The target is a DUF835 domain-containing protein from the archaeon Thermococcus sp., and the sequence used here may be just one domain of it. Its binding site is a largely helical surface where hydrophobic side chains lie among charged and polar ones.

Target sequence: MMSLRNRPRSSGRRVVDYRRLPSILKASAGNNLVISRRPPEELEKYGVDYIWVAKVPHPKAIPPSKLHVIEQEVWDRLQREGSNVILDATEYLMIENGVEPTLRFIGKLRDITILHGGEFYVTVSDGLEGRVLSVLRRIVE

The starting binder was a nanobody of 115 residues: EVQLVESGGGLVQTGDSLRLSCAASGSTFGISISAWFRQAPGKQRELVARVTREGIKSYADFAKVRFTISRDTAKQTVYLQMSSLRPEDTAVYYCAVLKPLNGYWGQGTQVTVSS

In silico complex, binder last:
């Protein structure tokens, strides 16, 4: 007789649909740093600090392949002032770097953020495989 | 590279005090933040307290009055002094440190507060 196991779960409100980024920013207390593939003009409308994940030249752009540069920039920014961090580029980073390196990167950003006193969020789209989504939620909670 | 071992948890009564310890070993130079988190069953892990290398301390609202984080650099140990404990403080308490870009976590110590 196989045993049943249950568990879970509180709300997965830290891993959310990408379309909810505006409501996350409205609801979050304190400063926000957004790491996103959305165009800068959209992000500037929210009045947030941002890193634009893009392959084009721009003062705020960091290429998706440069995960360590993004990590360092987040670290440097949080040393100046504590902040929530929202990663809005998950699938793009997975396409560019692979699933496992992106998950390790996400875990690093989470630790950097929460140990600086901020909250960490990740957006996802409908296209993310369910098994990967489950692992992502366990990392982020 | 950094290993953390929590101790000092146990079963206590409402109103008791308890001191948790987090002993760090390995390459501990360069740790910039040390912190305590807790997680009750079915709930998300939450920050309790943190202290920077410069000695700046911050606390969650529930901990501001009743808990104190401190650091003993000579022993490479971080403490969480908990007083006026309540049943809602029942959780596994985790120590964590940040060494610039890497987080390290202990395995946790159980604190159970009976009414």
């Amino acid at each position: 007789m196989m045993s049943l196991r249950n568990r879970p779960r509180s709300s997965g409100r830290r891993v959310v649909d990408y379309r909810r980024l505006p409501s996350i920013l409205k609801a979050s207390a304190g400063n926000n740093l957004v790491i996103s593939r959305r165009p800068p003009e959209e992000l500037e409308k929210y009045g947030v600090d941002y890193i634009w994940v893009a392959k084009v030249p721009h003062p705020k752009a960091i290429p998706p392949s440069k995960l360590h540069v993004i990590e360092q920039e987040v670290w440097d920014r949080l040393q100046r002032e504590g902040s929530n961090v929202i990663l809005d580029a998950t699938e793009y980073l997975m396409i560019e770097n692979g699933v496992e390196p992106t998950l390790r990167f996400i875990g690093k950003l989470r630790d950097i953020t929460i140990l600086h006193g901020g909250e960490f969020y990740v957006t996802v789209s409908d296209g993310l495989e369910g098994r990967v989504l489950s692992v992502l939620r366990r990392i982020v909670e | 590279e950094v290993q953390l071992v929590e101790s000092g948890g146990g079963l206590v009564q409402t109103g008791d005090s308890l001191r948790l310890s987090c002993a760090a070993s390995g390459s501990t130079f360069g740790i910039s933040i040390s912190a305590w988190f807790r997680q009750a069953p079915g709930k998300q892990r939450e920050l309790v307290a943190r202290v920077t290398r410069e000695g700046i301390k911050s606390y969650a609202d529930f901990a501001k009055v009743r808990f104190t984080i401190s650091r003993d650099t000579a022993k490479q140990t971080v403490y969480l002094q908990m007083s006026s404990l309540r049943p809602e403080d029942t959780a596994v308490y985790y120590c964590a440190v940040l060494k610039p870009l890497n987080g390290y976590w202990g395995q946790g110590t159980q604190v159970t507060v009976s009414s």

Both chains are numbered sequentially, without an antibody numbering scheme. All structures and outcomes here came from computation, and none was measured in an experiment.

At the start, the binder's CDR3 residues Leu98, Pro100 and Leu101 gathered around the target's Trp75. Binder Ile33 lay against target Leu115 and His116, while Arg50 hydrogen-bonded to the His116 backbone. From the nanobody framework, Phe37 covered target Ile114 and Leu115, and Trp105 hydrogen-bonded to Asp111. Each candidate was built on the running best, initially this design.

## Candidate 1: S32F+I33M

Due to S32F+I33M, the predicted interaction was undermined. In CDR1, Ser32 had only grazed target Trp75, and the larger phenylalanine found no lasting partner. Ile33 had touched both Leu115 and His116 on the target, whereas methionine kept only His116. New polar contacts from framework Gln44 and Arg45 apparently did not compensate. Losing the Leu115 contact may have mattered, but neither change was tested alone.

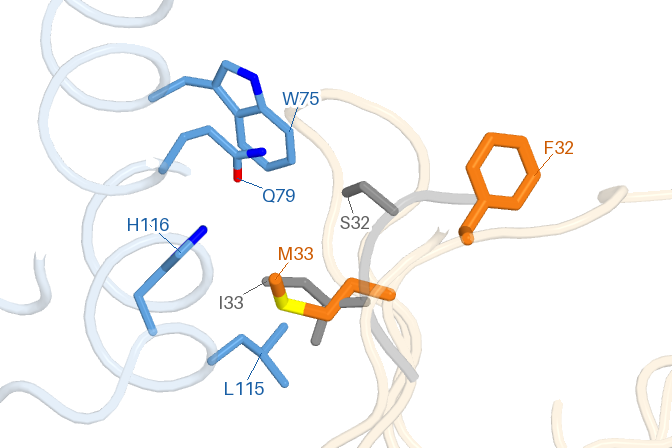
S32F and I33M near target Trp75, Leu115 and His116, with old side chains in gray, new ones in orange and target residues in blue. These views use one predicted model apiece and draw its polar contacts as dashes; the text follows the consensus of the predictions, so the two can differ.

## Candidate 2: F29S+L98F+P100Y+L101V

With F29S+L98F+P100Y+L101V, predicted affinity for the target increased. The binder shifted, and CDR3 spread over more of the site. Pro100 and Leu101 had touched only target Trp75. Now Tyr100 also reached Gln72 and Asp76, hydrogen-bonding to the latter, and Val101 added Glu71, Gln72 and Ile112. Phe98 kept Trp75 and Leu115 but let go of Ile112, while position 29 had no steady contact before or after.

Elsewhere, binder Ile33 traded His116 for Trp75, Trp105 left Ile114, and Asn102 gained a hydrogen bond to target Lys108. Aromatic rings plausibly suit a surface built around a tryptophan, though the gain belonged to the changes as a group. This became the running best.

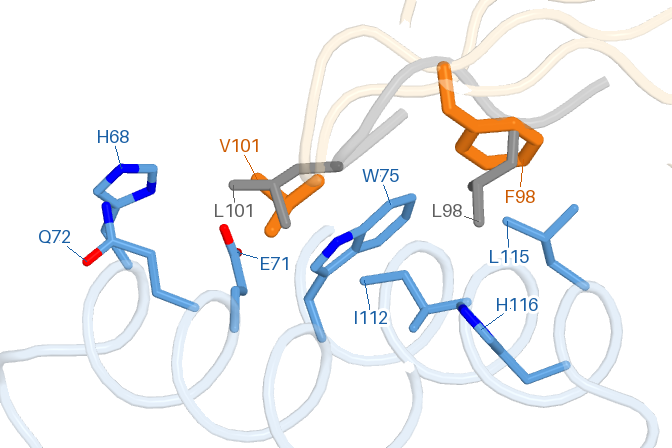
L98F and L101V among target Glu71, Gln72, Trp75, Ile112 and Leu115.

## Candidate 3: I33G+R50F+Y100H+V101R

Versus the running best, the I33G+R50F+Y100H+V101R variant was predicted to be a much weaker binder. It could not be placed reliably on the target, so its contacts were unknown. Glycine removed the side chain that had met target Trp75 and Leu115, phenylalanine replaced another neighbor of Leu115, and histidine shortened the reach toward Asp76. Arginine brought bulk and charge to valine's spot beside Ile112. Any of these could have contributed.

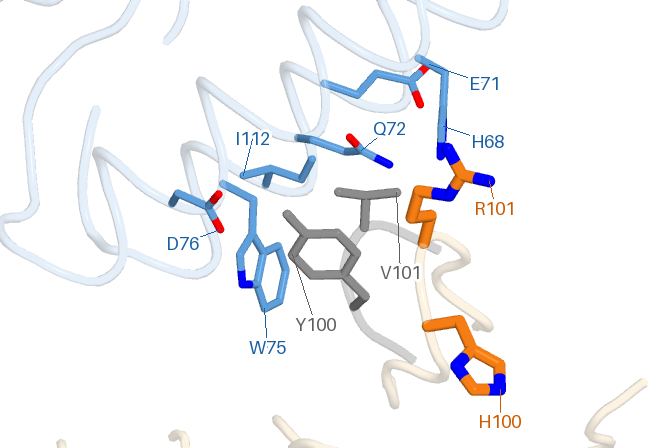
Y100H and V101R, laid onto the earlier design's pose, near target Glu71, Gln72, Trp75, Asp76 and Ile112.

## Candidate 4: Y100P+V101L

Due to Y100P+V101L, the modelled interaction was severely undermined, and no dependable binding arrangement emerged. These changes restored two starting residues while keeping Ser29 and Phe98, giving up the side chains that had reached target Glu71, Gln72 and Asp76. Proline and leucine had been workable alongside Leu98, which suggests that the CDR3 positions depended on one another.

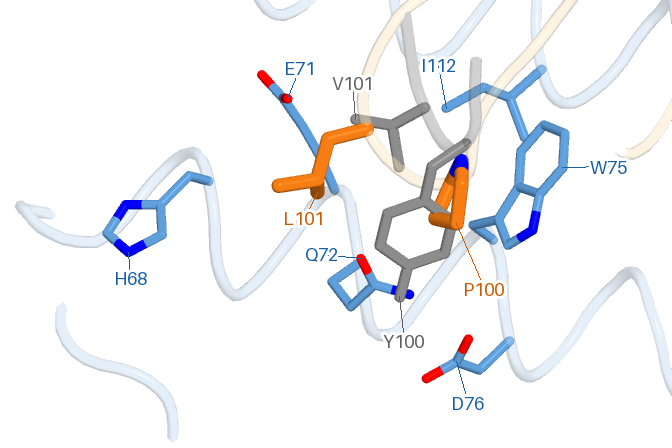
Y100P and V101L beside target Glu71, Gln72, Trp75, Asp76 and Ile112.

## Candidate 5: Y100L

With Y100L alone, expected affinity fell sharply. The binder moved, and leucine touched only target Trp75, losing tyrosine's contacts with Gln72 and Asp76. Leucine is hydrophobic, but it is shorter and has no hydroxyl to offer a carboxylate. The position seemed to need both a broad ring and a polar tip, although this change could not separate the two.

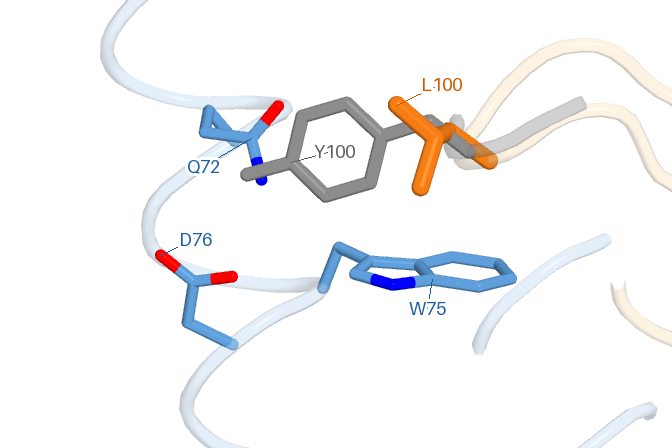
Y100L next to target Gln72, Trp75 and Asp76.

## Candidate 6: E54D

Versus the running best, the E54D variant was probably the stronger binder. This CDR2 change kept the negative charge and shortened the side chain by one carbon. Neither residue made steady contact with the target, so the contacts did not explain the gain. Asp54 was carried forward in the new running best.

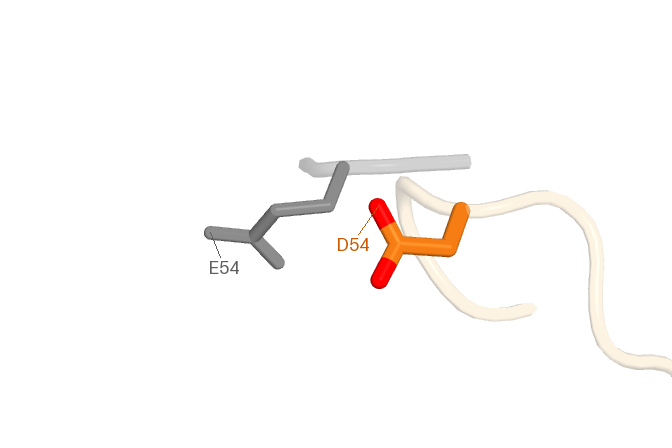
E54D, with no target residue close enough to be drawn.

## Candidate 7: S58G

Due to S58G, the computed interaction was weakened. Position 58 in CDR2 had no stable target partner as either serine or glycine, but framework Gln44 lost its hydrogen bond to the backbone of target Val140. Glycine makes a chain more flexible, so an indirect effect was possible. Ser58 stayed.

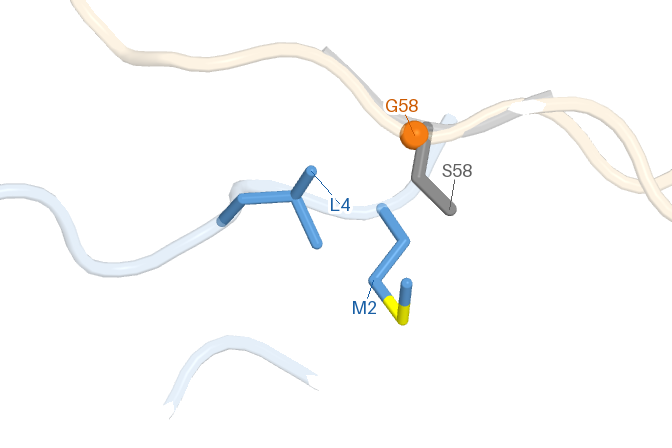
S58G with target Met2 and Leu4.

## Candidate 8: Y59G+N102D

With Y59G+N102D, predicted affinity rose. In CDR3, the hydrogen bond from Asn102 to target Lys108 became a salt bridge. Aspartate is nearly the same shape as asparagine, so it could add a complementary charge without needing more room. Position 59 in CDR2 made no lasting contact in either form. The salt bridge was the likelier explanation, though it was not tested separately, and both changes entered the running best.

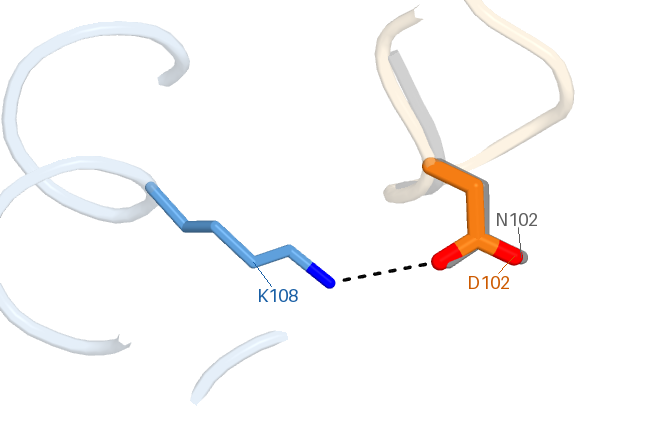
N102D facing target Lys108.

## Candidate 9: I33R+F98Y+Y100R+V101D

Versus the running best, the I33R+F98Y+Y100R+V101D variant was expected to bind far more weakly, and it had no trustworthy placement. All the replaced residues had touched target Trp75, and three were now charged. Covering a charge with a hydrophobic surface costs it favorable contacts with water, which may explain the result, but the individual effects could not be separated.

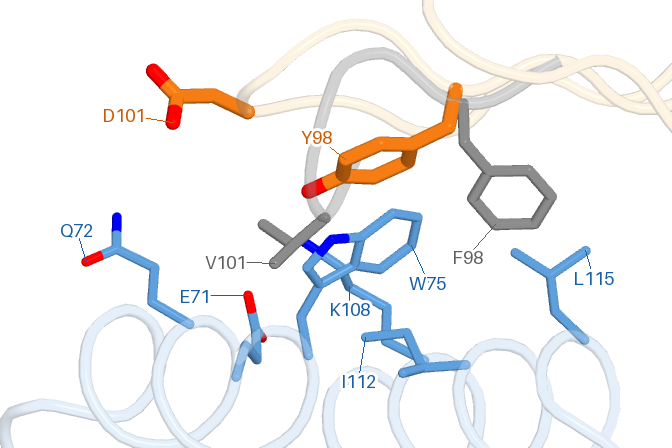
F98Y and V101D, laid onto the earlier design's pose, near target Glu71, Trp75, Ile112 and Leu115.

## Candidate 10: F98P+Y100L

Due to F98P+Y100L, the predicted interaction was badly undermined, leaving no credible model of the complex. Both CDR3 rings that had met target Trp75 were gone, as was the group that bonded to Asp76. Y100L had already been costly alone. Proline may have added to the damage by constraining the loop and offering less surface to Leu115.

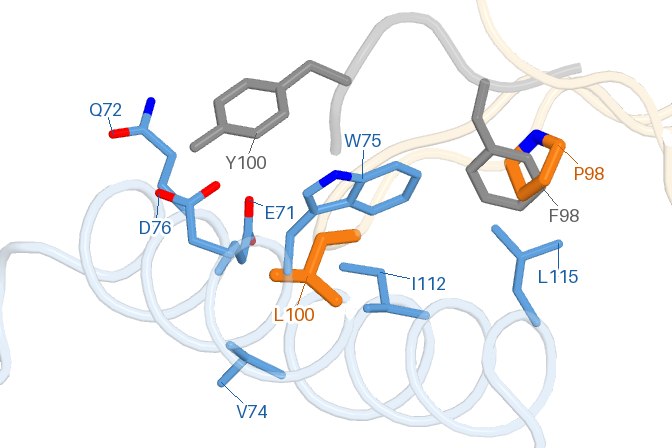
F98P and Y100L, laid onto the earlier design's pose, near target Gln72, Trp75, Asp76 and Leu115.

## Candidate 11: R50F+Y100K+V101H+D102E

With R50F+Y100K+V101H+D102E, computed affinity dropped steeply, and the binder's position became uncertain. Arg50 had been hydrogen-bonding to the backbone of target Leu115, which a phenylalanine side chain cannot do. Lysine replaced the ring against Trp75, histidine crowded valine's position, and glutamate lengthened the partner of Lys108. Lys100 and Glu102 had suitable charges for target Asp76 and Lys108, but charge matching was evidently not enough in this combination.

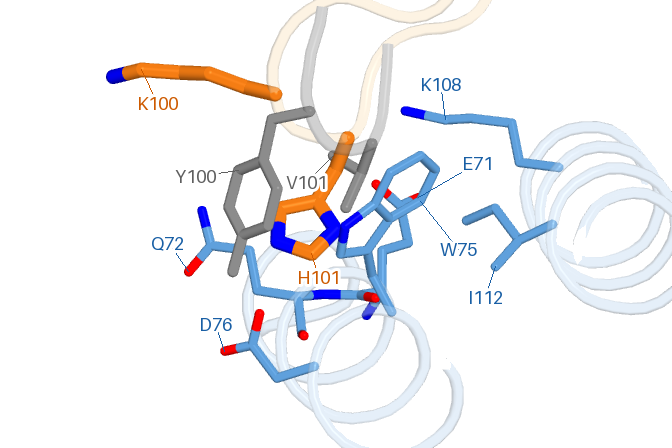
Y100K and V101H, laid onto the earlier design's pose, near target Glu71, Gln72, Trp75, Asp76 and Ile112.

## Candidate 12: F98Y

Versus the running best, the F98Y variant was probably an equally good binder. Tyrosine kept the contacts with target Trp75 and Leu115, suggesting that the ring mattered and the hydroxyl was tolerated. Binder Val101 lost Glu71 and Ile112, while Gln44 moved from target Val140 to Arg138 and Ile139. With no net gain, Phe98 stayed.

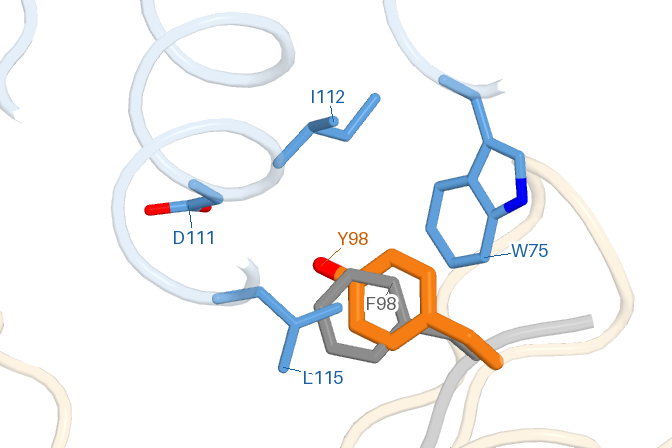
F98Y beside target Trp75, Asp111, Ile112 and Leu115.

## Candidate 13: G59S

Due to G59S, the modelled interaction was essentially undisturbed. Like glycine and the original tyrosine, serine formed no steady contact with the target. Glycine itself therefore seemed unnecessary at this position, but the running best was kept as it was.

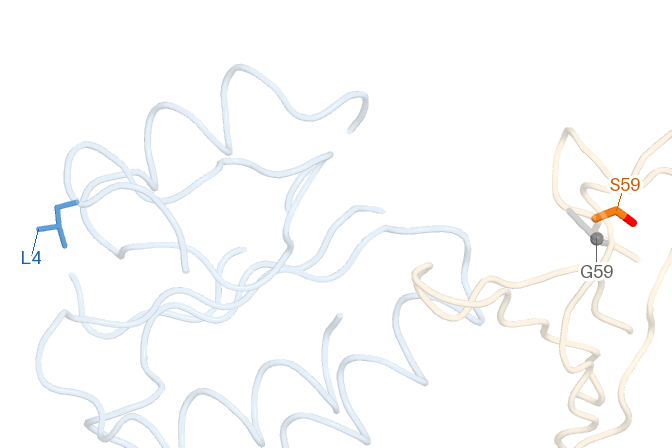
G59S with target Leu4.

## Candidate 14: R50I+D102Q

With R50I+D102Q, expected affinity decreased greatly, and no reliable complex was obtained. Isoleucine could not replace Arg50's hydrogen bond to the target's Leu115 backbone, and neutral glutamine could not form a salt bridge with Lys108. Earlier designs had managed with neutral Asn102, which casts some suspicion on R50I, although glutamine's extra length could also have mattered.

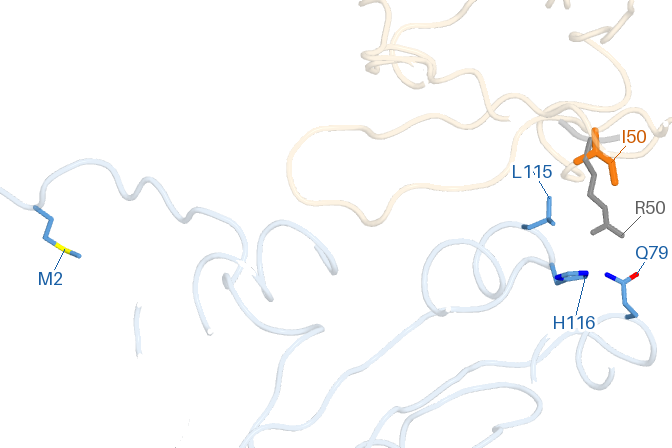
R50I near target Gln79, Leu115 and His116.

## Candidate 15: V101D

Versus the running best, the V101D variant was predicted to be far weaker, with no convincing fit to the target. Valine had nestled among target Glu71, Gln72, Trp75 and Ile112. Aspartate is similar in size, but it would put a negative charge beside hydrophobic groups and near the negative Glu71. That mismatch was the likely cause, and it may also have been enough to account for candidate 9.

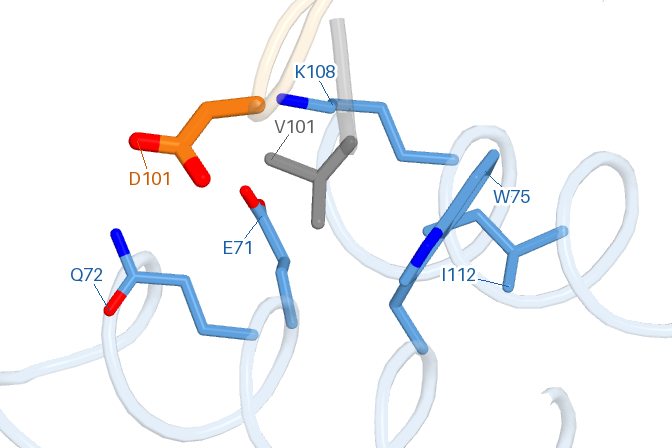
V101D, laid onto the earlier design's pose, among target Glu71, Gln72, Trp75 and Ile112.

## Candidate 16: F98M

Due to F98M, the predicted interaction was weakened. The binder shifted, and methionine kept target Leu115 and added Asp111 and Ile112, but lost Trp75. Binder Ile33 also left Trp75 for His116, and Gln44 lost Val140 and Glu141. New hydrogen bonds from Trp105 and the Tyr100 backbone did not make up the difference. A flat ring probably held this arrangement better than a flexible chain, so Phe98 remained.

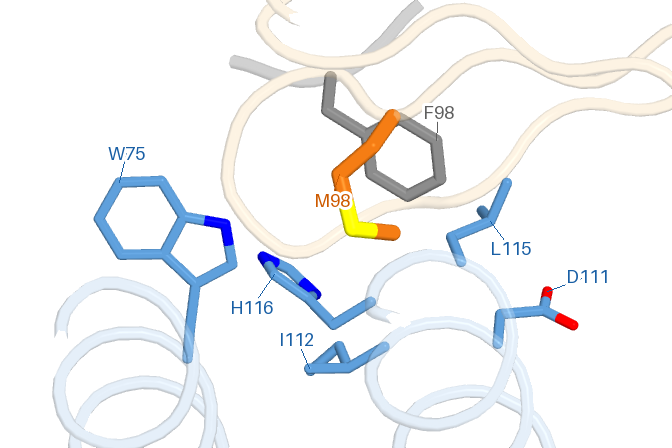
F98M near target Trp75, Asp111, Ile112 and Leu115.

## What the target wants from a binder

The best design overall was candidate 8, carrying F29S+E54D+Y59G+L98F+P100Y+L101V+N102D. It was predicted to bind far better than the starting nanobody, and its interface was modelled with confidence.

Final sequence: EVQLVESGGGLVQTGDSLRLSCAASGSTSGISISAWFRQAPGKQRELVARVTRDGIKSGADFAKVRFTISRDTAKQTVYLQMSSLRPEDTAVYYCAVFKYVDGYWGQGTQVTVSS

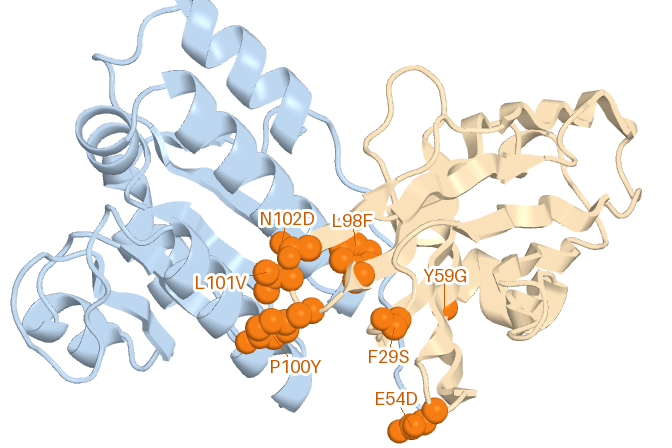
The whole final complex, with the target in pale blue, the binder in pale orange and side chains that differ from the start as orange spheres.

The predictions favored a CDR3 fitted around the target's Trp75. That meant an aromatic ring at binder position 98, either phenylalanine or tyrosine, against Trp75 and Leu115. It also meant tyrosine at 100 to span Gln72, Trp75 and Asp76, and a compact hydrophobic valine at 101 beside Ile112. At 102, aspartate paired with target Lys108.

Around this core, the favored designs kept Ile33, Phe37, Leu47 and Arg50 against target Leu115, with Arg50 also bonding to its backbone. Framework Gln44, Arg45 and Trp105 extended the interface to target Val140, Arg110 and Asp111, respectively. Asp54 and Ser58 were preferred without any steady contact of their own.

The clearest things to avoid, according to the predictions, were losing the ring at 98, trading Tyr100 for a smaller nonpolar residue and placing a negative charge at 101. Every candidate that replaced Ile33 or Arg50 also fared worse, though always with other changes present.